# Reading the interface between a helical minibinder and an LTD domain

A tyrosine on one of the target's strands marks this site, touched by both the first and third helices of a 67-residue minibinder. The target is an LTD domain-containing protein from Streptosporangiaceae, and the sequence shown may be just one domain of it. Every structure and binding effect described here is predicted, and none has been measured.

Target sequence: MRLASTLAALLATAATLGTALPAQAAAPALQIVKISYDSPGADRRSNSSLNAEYIILLNTTGKAVALEGWSVRDKTGYTYEFGADVLLGAKKRITLRTGQGSDGSGSVYWNRKQYVWNNDQDTAYVLNRSGKLVDSCSYKARSTSASVTC

Starting binder: MKKYKDSRERGKALRKRMEKYSQEEIDAKWREIRKKYKGLLASASGSSDAQDDIQNAMNDEMKRRLQ

Co-folded model of the target and the binder:
């Protein structure tokens, strides 16, 4: 005498409890690290004052990045475009200074005679050579500070 | 009497106009303008006057594109 078992196995798909914690955003390939927006002293547009205004960028990747055609822009639209011979090594930083100077491996110069980064508030944008946004950093200036860490 | 101190003050009127638009619209317009001036800014790196002229032209173009 056979007892037929009629229980259909319910396959409970274990929905993994994908509490999708909000994914941490991956670090941008070229990351804004610091904006020094308020040069010491009165804004007299001397070259030393213009060059005390700068932004620091970091290659967060394990590979060198050829920066030709990449750009940095402020909220108004003042734009610096990287030239043909700028290669930023893996995990290396580069400083873009507002005034005049000789480009080197760690510093490039906008060659402006006017300031870019507003002393009250601004946003810096980094764009790749296709014009796609890679990183941004916004600040509201405080009377006790001349820079922001992003 | 208001006196502009530098290009940042001149840019504030444009920035106020841009605030009326979404960031996506503004970014798309800057992308088109940057494409038009591609390379020109980099080639002007040896002349501060050329840099400032090109920046003013780009800002004027953005102003024209924003009604």
């Amino acid at each position: 005498m056979r007892l037929a078992s009629t229980l259909a196995a319910l396959l409970a798909t274990a929905a993994t409890l994908g509490t999708a914690l909000p994914a941490q955003a991956a670090a941008p390939a070229l990351q804004i690290v610091k904006i020094s927006y308020d040069s010491p002293g009165a804004d007299r547009r001397s070259n030393s004052s213009l060059n005390a205004e700068y932004i620091i960028l970091l290659n967060t990747t394990g590979k060198a990045v050829a920066l030709e055609g990449w750009s940095v822009r402020d909220k108004t639209g003042y734009t610096y475009e990287f030239g043909a011979d700028v290669l930023l090594g893996a995990k290396k930083r580069i400083t873009l200074r507002t005034g005049q100077g000789s480009d080197g491996s760690g510093s490039v110069y906008w060659n402006r005679k006017q300031y870019v980064w507003n002393n009250d508030q601004d946003t810096a944008y980094v764009l790749n050579r296709s014009g796609k946004l890679v990183d941004s950093c916004s600040y509201k200036a405080r009377s006790t500070s001349a820079s922001v860490t992003c | 009497m208001k006196k502009y101190k530098d290009s940042r003050e001149r840019g504030k009127a444009l920035r106020k106009r841009m605030e009326k638009y979404s960031q996506e619209e503004i970014d798309a317009k800057w992308r088109e303008i940057r494409k038009k001036y591609k390379g020109l800014l980099a080639s002007a790196s040896g002349s501060s006057d050329a840099q400032d002229d090109i920046q003013n032209a780009m800002n004027d173009e953005m102003k024209r594109r924003l009604q």

Each variant is made from the best design so far, called the parent, and compared with it. Mutations are always in the binder.

## The helix 1 anchors and contacts along the other helices

The first variant changes R to K at position 8 and A to K at position 42, and the modelled interaction gets weaker. On helix 1, binder R8 forms salt bridges with target D43 and E53, hydrogen-bonds to the W117 backbone and rests against Y115, W117 and N118. Binder A42, on helix 2, only grazes the target. Lysine keeps arginine's charge but lacks its branched hydrogen-bonding head, which may matter here. The variant has no reliable pose, so its contacts are unknown.

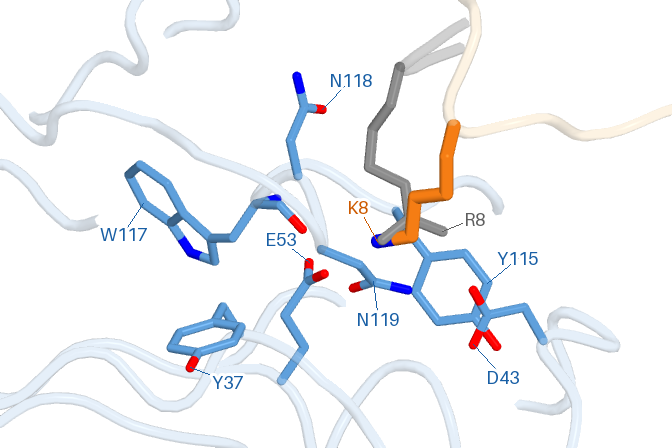
R to K at position 8, laid onto the parent's pose, with the old side chain gray, the new one orange, and target residues including D43, E53 and W117 blue. The close-ups each come from a single predicted structure, whose polar contacts are dashed; the discussion ignores those that don't recur across predictions.

With S to R at position 7 and Y to L at position 37, the design is inferior by the score. Binder S7 lies against target Q114 and bonds through its backbone to Y78, while binder Y37 on helix 2 only brushes target E81. Arginine may be too large for the serine's place, though no dependable pose shows this.

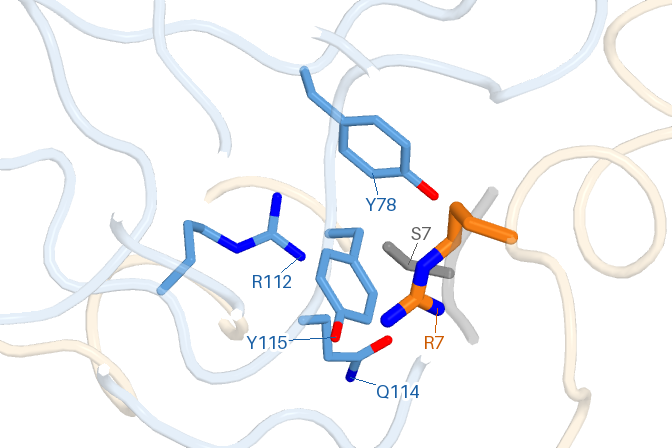
S to R at position 7, overlaid on the parent's pose beside target Y78, Q114 and Y115.

Changing D to N at position 6 and R to L at position 31 makes the modelled interface deteriorate. Binder D6, in a loop, sits near the like charge of target D43, and binder R31 on helix 2 touches target G131. Removing a repulsion would ordinarily help, so these contacts do not explain the result, and the new ones are unresolved.

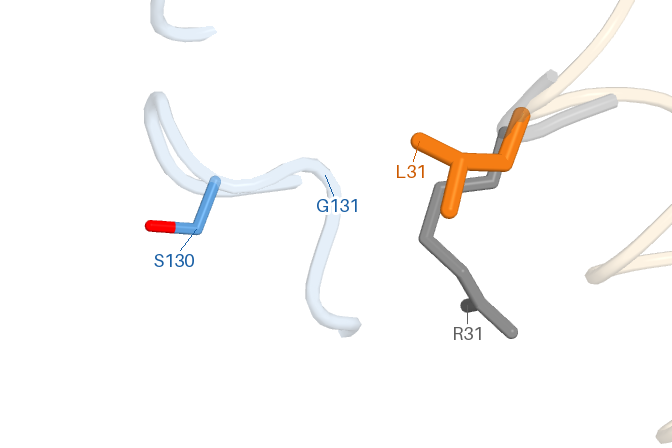
R to L at position 31, near target S130 and G131.

A single mutation, Q to L at position 55, is expected to give a weaker binder. This helix 3 glutamine lies against target Y78 and R112 and hydrogen-bonds to the T79 backbone. The variant cannot be placed with confidence, but leucine's side chain cannot make that bond, which suggests the amide matters.

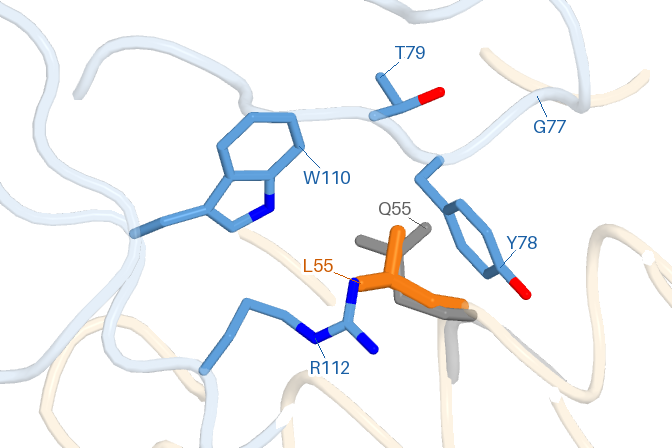
Q to L at position 55, on the parent's pose with target Y78, T79 and R112.

Next come R to M at position 15 and Q to R at position 23, and the modelled interaction weakens. Binder R15 on helix 1 pairs with target D74 and D122, bonds to T76 and touches K75. Binder Q23 on helix 2 sits loosely by target R73 and Y125. The new pose is uncertain, and either the loss of salt bridges or a new positive charge near target R73 could be responsible.

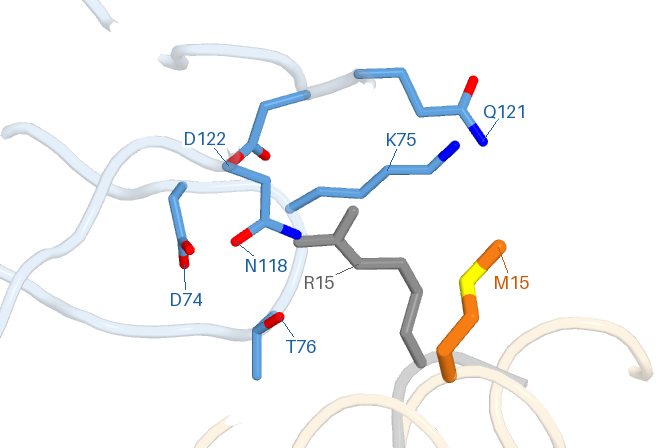
R to M at position 15, on the parent's pose among target D74, T76 and D122.

Pairing R to N at position 15 with R to E at position 31 also proves inferior by the score. Asparagine is neutral and probably too short to replace the arginine's links to target D74 and D122, while glutamate reverses the charge beside target G131. No clear pose emerges, and the two effects cannot be separated.

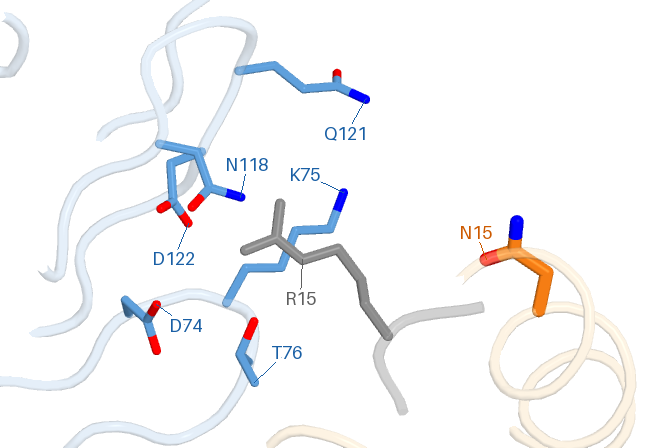
R to N at position 15, overlaid on the parent's pose near target D74, K75 and D122.

The modelled interface deteriorates under the pair R to H at position 8 and G to L at position 39.

I must name each change's setting to interpret it: histidine is shorter than arginine and mostly neutral, so it probably cannot bridge target D43 and E53, while leucine adds bulk on helix 2 where the glycine backbone bonds to target E81. Neither idea can be checked against a trustworthy pose.

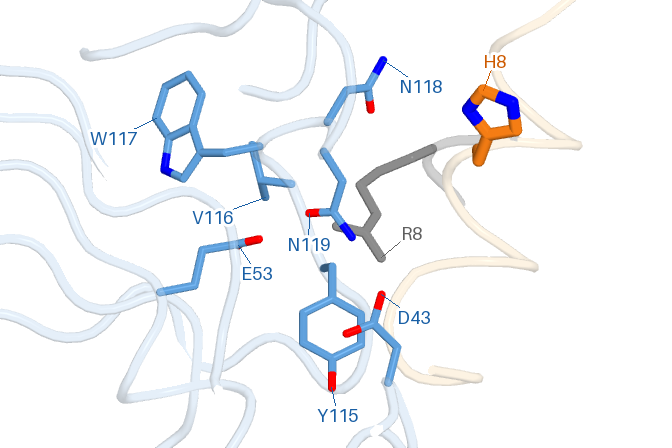
R to H at position 8, on the parent's pose with target D43, E53 and W117.

A variant with K to I at position 38 and Q to F at position 51 is expected to be a weaker binder. Binder K38 on helix 2 lightly contacts target G69, E81 and R129, and binder Q51 on helix 3 leans on target W110. Isoleucine removes a positive charge near E81, and a rigid ring may fit poorly by W110, but the new contacts are undetermined.

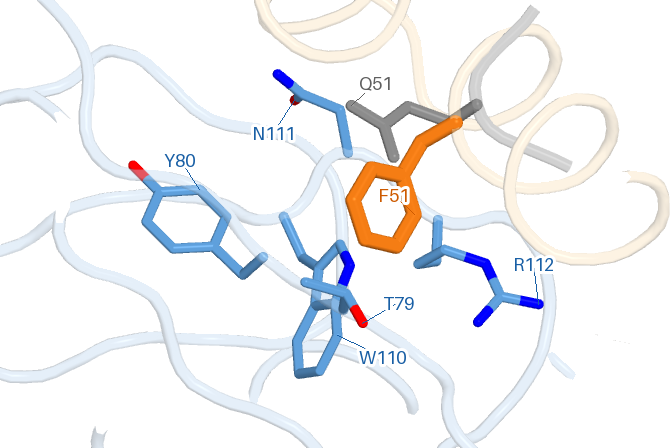
Q to F at position 51, laid onto the parent's pose beside target W110 and R112.

## Helix 2 across the target's strands

On its own, A to L at position 42 weakens the modelled interaction, leaving the starting design as the parent. The alanine just reaches target E81, F82 and G83. Leucine yields no reliable pose, perhaps because there is little room here. A light contact need not mean a cavity waiting to be filled.

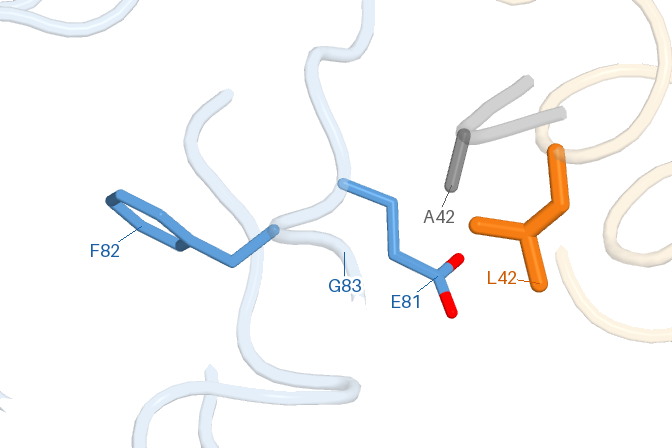
A to L at position 42, next to target E81, F82 and G83.

With R to F at position 34, the modelled interface improves, and this variant becomes the parent. The arginine hydrogen-bonds to target S71 and the backbones of G69 and N128, whereas phenylalanine lies across S71, T79 and E81. A flat ring plausibly covers this strand surface better than a flexible charged chain. Elsewhere, binder K38 gains bonds to the backbones of target G69 and R129, and binder R8 loses its salt bridge to target D43.

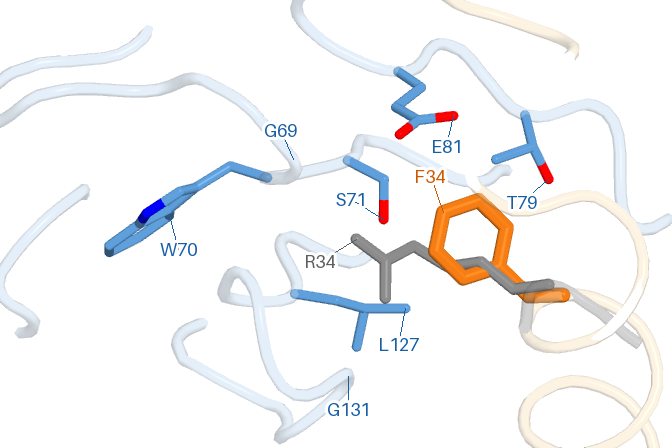
R to F at position 34, with target S71, T79 and E81.

## Around the target's K75 and T76 loop

Combining G to A at position 11 with Q to W at position 23 makes the modelled interaction much weaker. Binder G11 on helix 1 skims target T76, and in this parent binder Q23 hydrogen-bonds to target Y125. Both mutations add bulk, and tryptophan also removes the bonding amide. Crowding is plausible, though no settled pose confirms it.

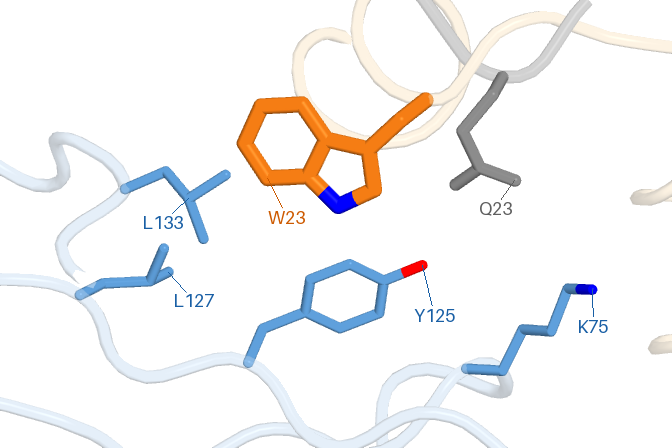
Q to W at position 23, near target K75, Y125 and L127.

The mutation R to Y at position 15 is inferior by the score. In the current parent, the arginine bonds to the backbone of target Q121. Tyrosine instead rests on target K75 and T76 and bonds to N118 and D122, while binder M18 gains contact with target K75. These added contacts do not explain the decline, although every variant that replaces this arginine has fared worse.

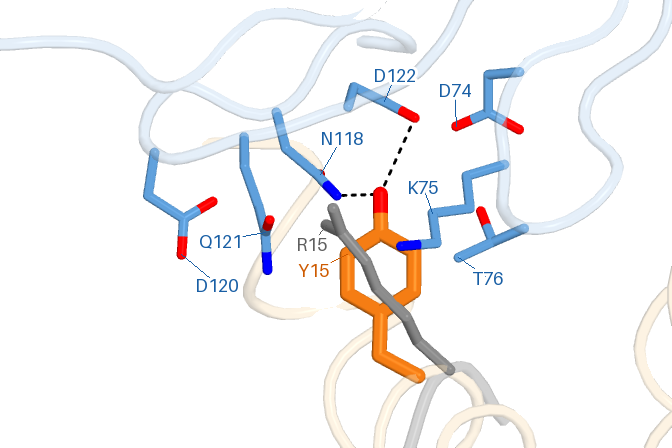
R to Y at position 15, among target K75, T76, N118 and D122.

## Helix 3 and the surrounding contacts

When S to G at position 7 joins S to T at position 48, the modelled interface deteriorates sharply. Binder S7 touches target Q114, and binder S48 on helix 3 bonds to target Q100 and the N111 backbone while touching K113. Glycine may loosen helix 1, and threonine's extra methyl may crowd a tight spot. The variant's placement is unresolved, and either could be the cause.

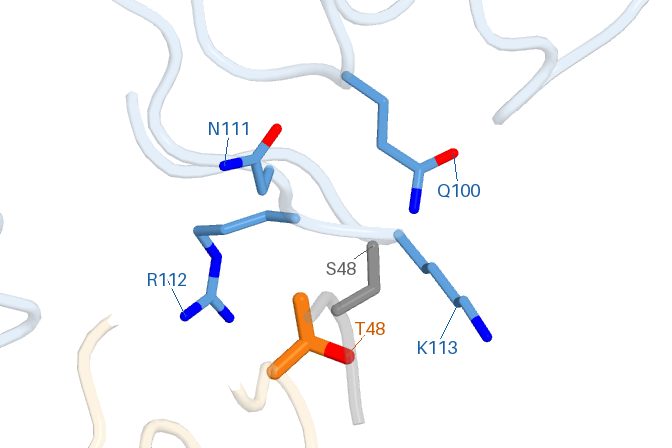
S to T at position 48, beside target Q100, N111 and K113.

After N to Q at position 59, the modelled interaction gets stronger, and the mutation is kept. The helix 3 asparagine scarcely reaches target T76, G77 and Y78. Glutamine bonds to the T76 backbone and both bonds to and rests against Y78, so one extra methylene seems to bring the same amide within range. Binder S7 also gains bonds to target Q114 and Y115, and binder R8 to the backbone of target Y37.

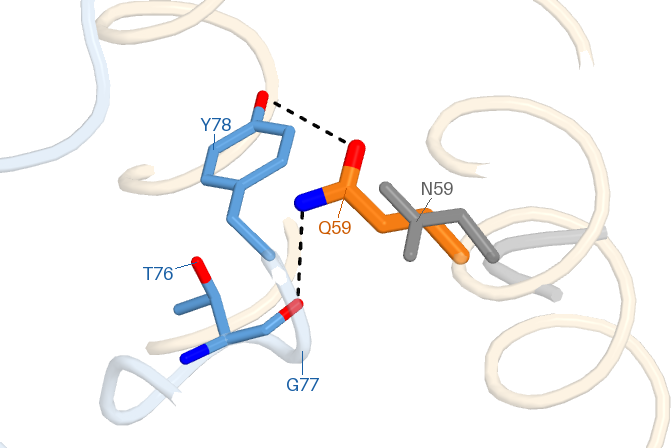
N to Q at position 59, with target T76, G77 and Y78.

The variant carrying M to Q at position 18 and Q to M at position 51 is superior by the score and becomes the parent. On helix 1, position 18 trades simple contact with target K75 for a hydrogen bond to its backbone. Position 51, only loosely engaged beforehand, now settles against target W110 and R112, where flexible methionine may fit more easily than the earlier phenylalanine. Binder S7 loses its backbone bond to target Q114. Neither mutation can take the credit alone.

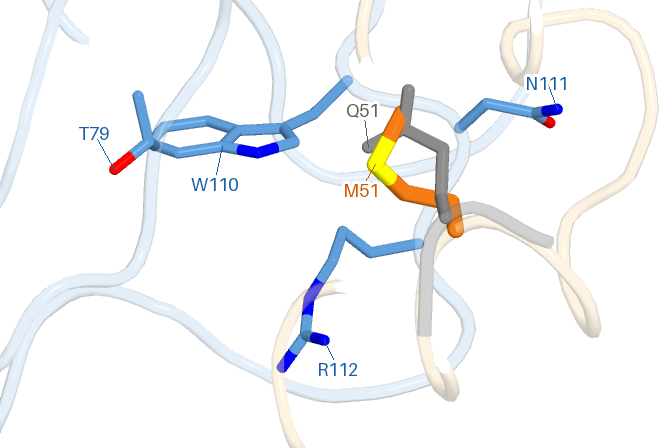
Q to M at position 51, near target T79, W110 and R112.

## The loop around target N111 and N118

Introducing K to P at position 12 and S to E at position 45 is expected to produce a far weaker binder. Binder K12 only brushes target N118, N119 and D120, as binder S45 on helix 2 does target N111. Proline probably disrupts helix 1, and glutamate may be repelled by nearby target D103. Without a credible pose, both remain inferences.

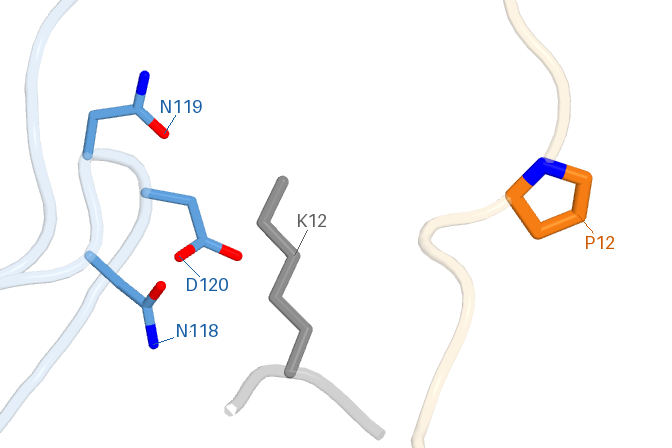
K to P at position 12, on the parent's pose by target N118, N119 and D120.

With S to K at position 45 and S to A at position 48, the modelled interface improves, and both are kept. Binder K45 forms a salt bridge with target D103, touches and bonds to Y80, and bonds through its backbone to N111. Binder A48 gives up the serine's bonds to target Q100 and N111 but stays against N111 and K113. Binder S7 regains its backbone bond to target Q114, while binder Q59 loses a bond to target T76 but retains the one to its backbone. The new charge pair is a plausible source of the gain, though neither mutation is tested alone.

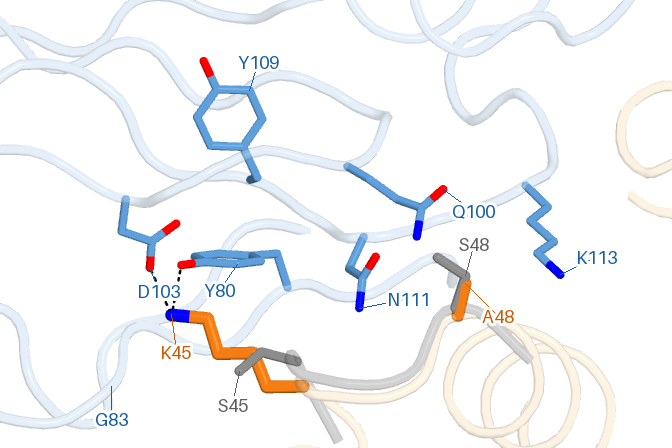
S to K at position 45 and S to A at position 48, with target Y80, Q100, D103, N111 and K113.

## The interface as a whole

This last variant is the best overall, far superior to the start by the score, and its interface is predicted with confidence. It carries Q18, F34, K45, A48, M51 and Q59.

Final binder: MKKYKDSRERGKALRKRQEKYSQEEIDAKWREIFKKYKGLLASAKGSADAMDDIQNAMQDEMKRRLQ

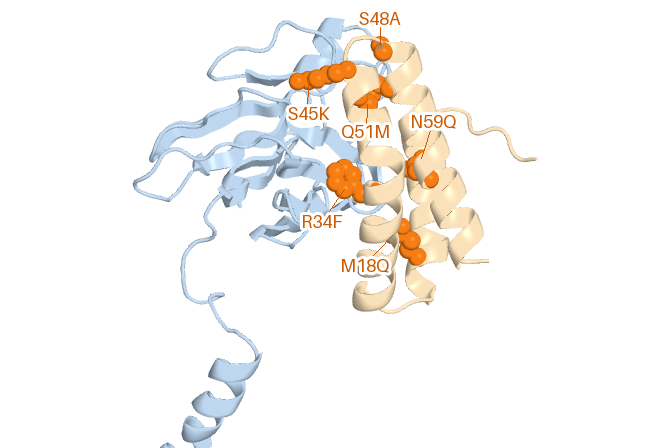
The whole final complex, with the target pale blue, the binder pale orange and the side chains that differ from the start as orange spheres.

The predictions favor a binder that answers the target's charges. On helix 1, that means arginine at position 8 for target D43 and E53, and arginine at 15, which ends up paired with target D120. Binder K38 and K45 meet target E81 and D103. Binder D27, D49 and D52 meet target R73, K113 and R112, though no variant tests these acids.

Across the target's strands, the favored design lays aromatic or nonpolar side chains: binder W30, F34, L41 and M51, with the most direct evidence for F34. Glutamines at positions 55 and 59 reach the target backbone on either side of Y78, and another at 18 reaches the backbone of target K75.

The predictions disfavor replacing the helix 1 arginines, removing the amide at position 55 or enlarging the alanine at 42. With less certainty, because the mutations come in pairs, they also favor serine at 7, glycine at 11 and 39, and a small unbranched residue at 48, and they argue against tryptophan at 23, an acid at 45 or proline within helix 1.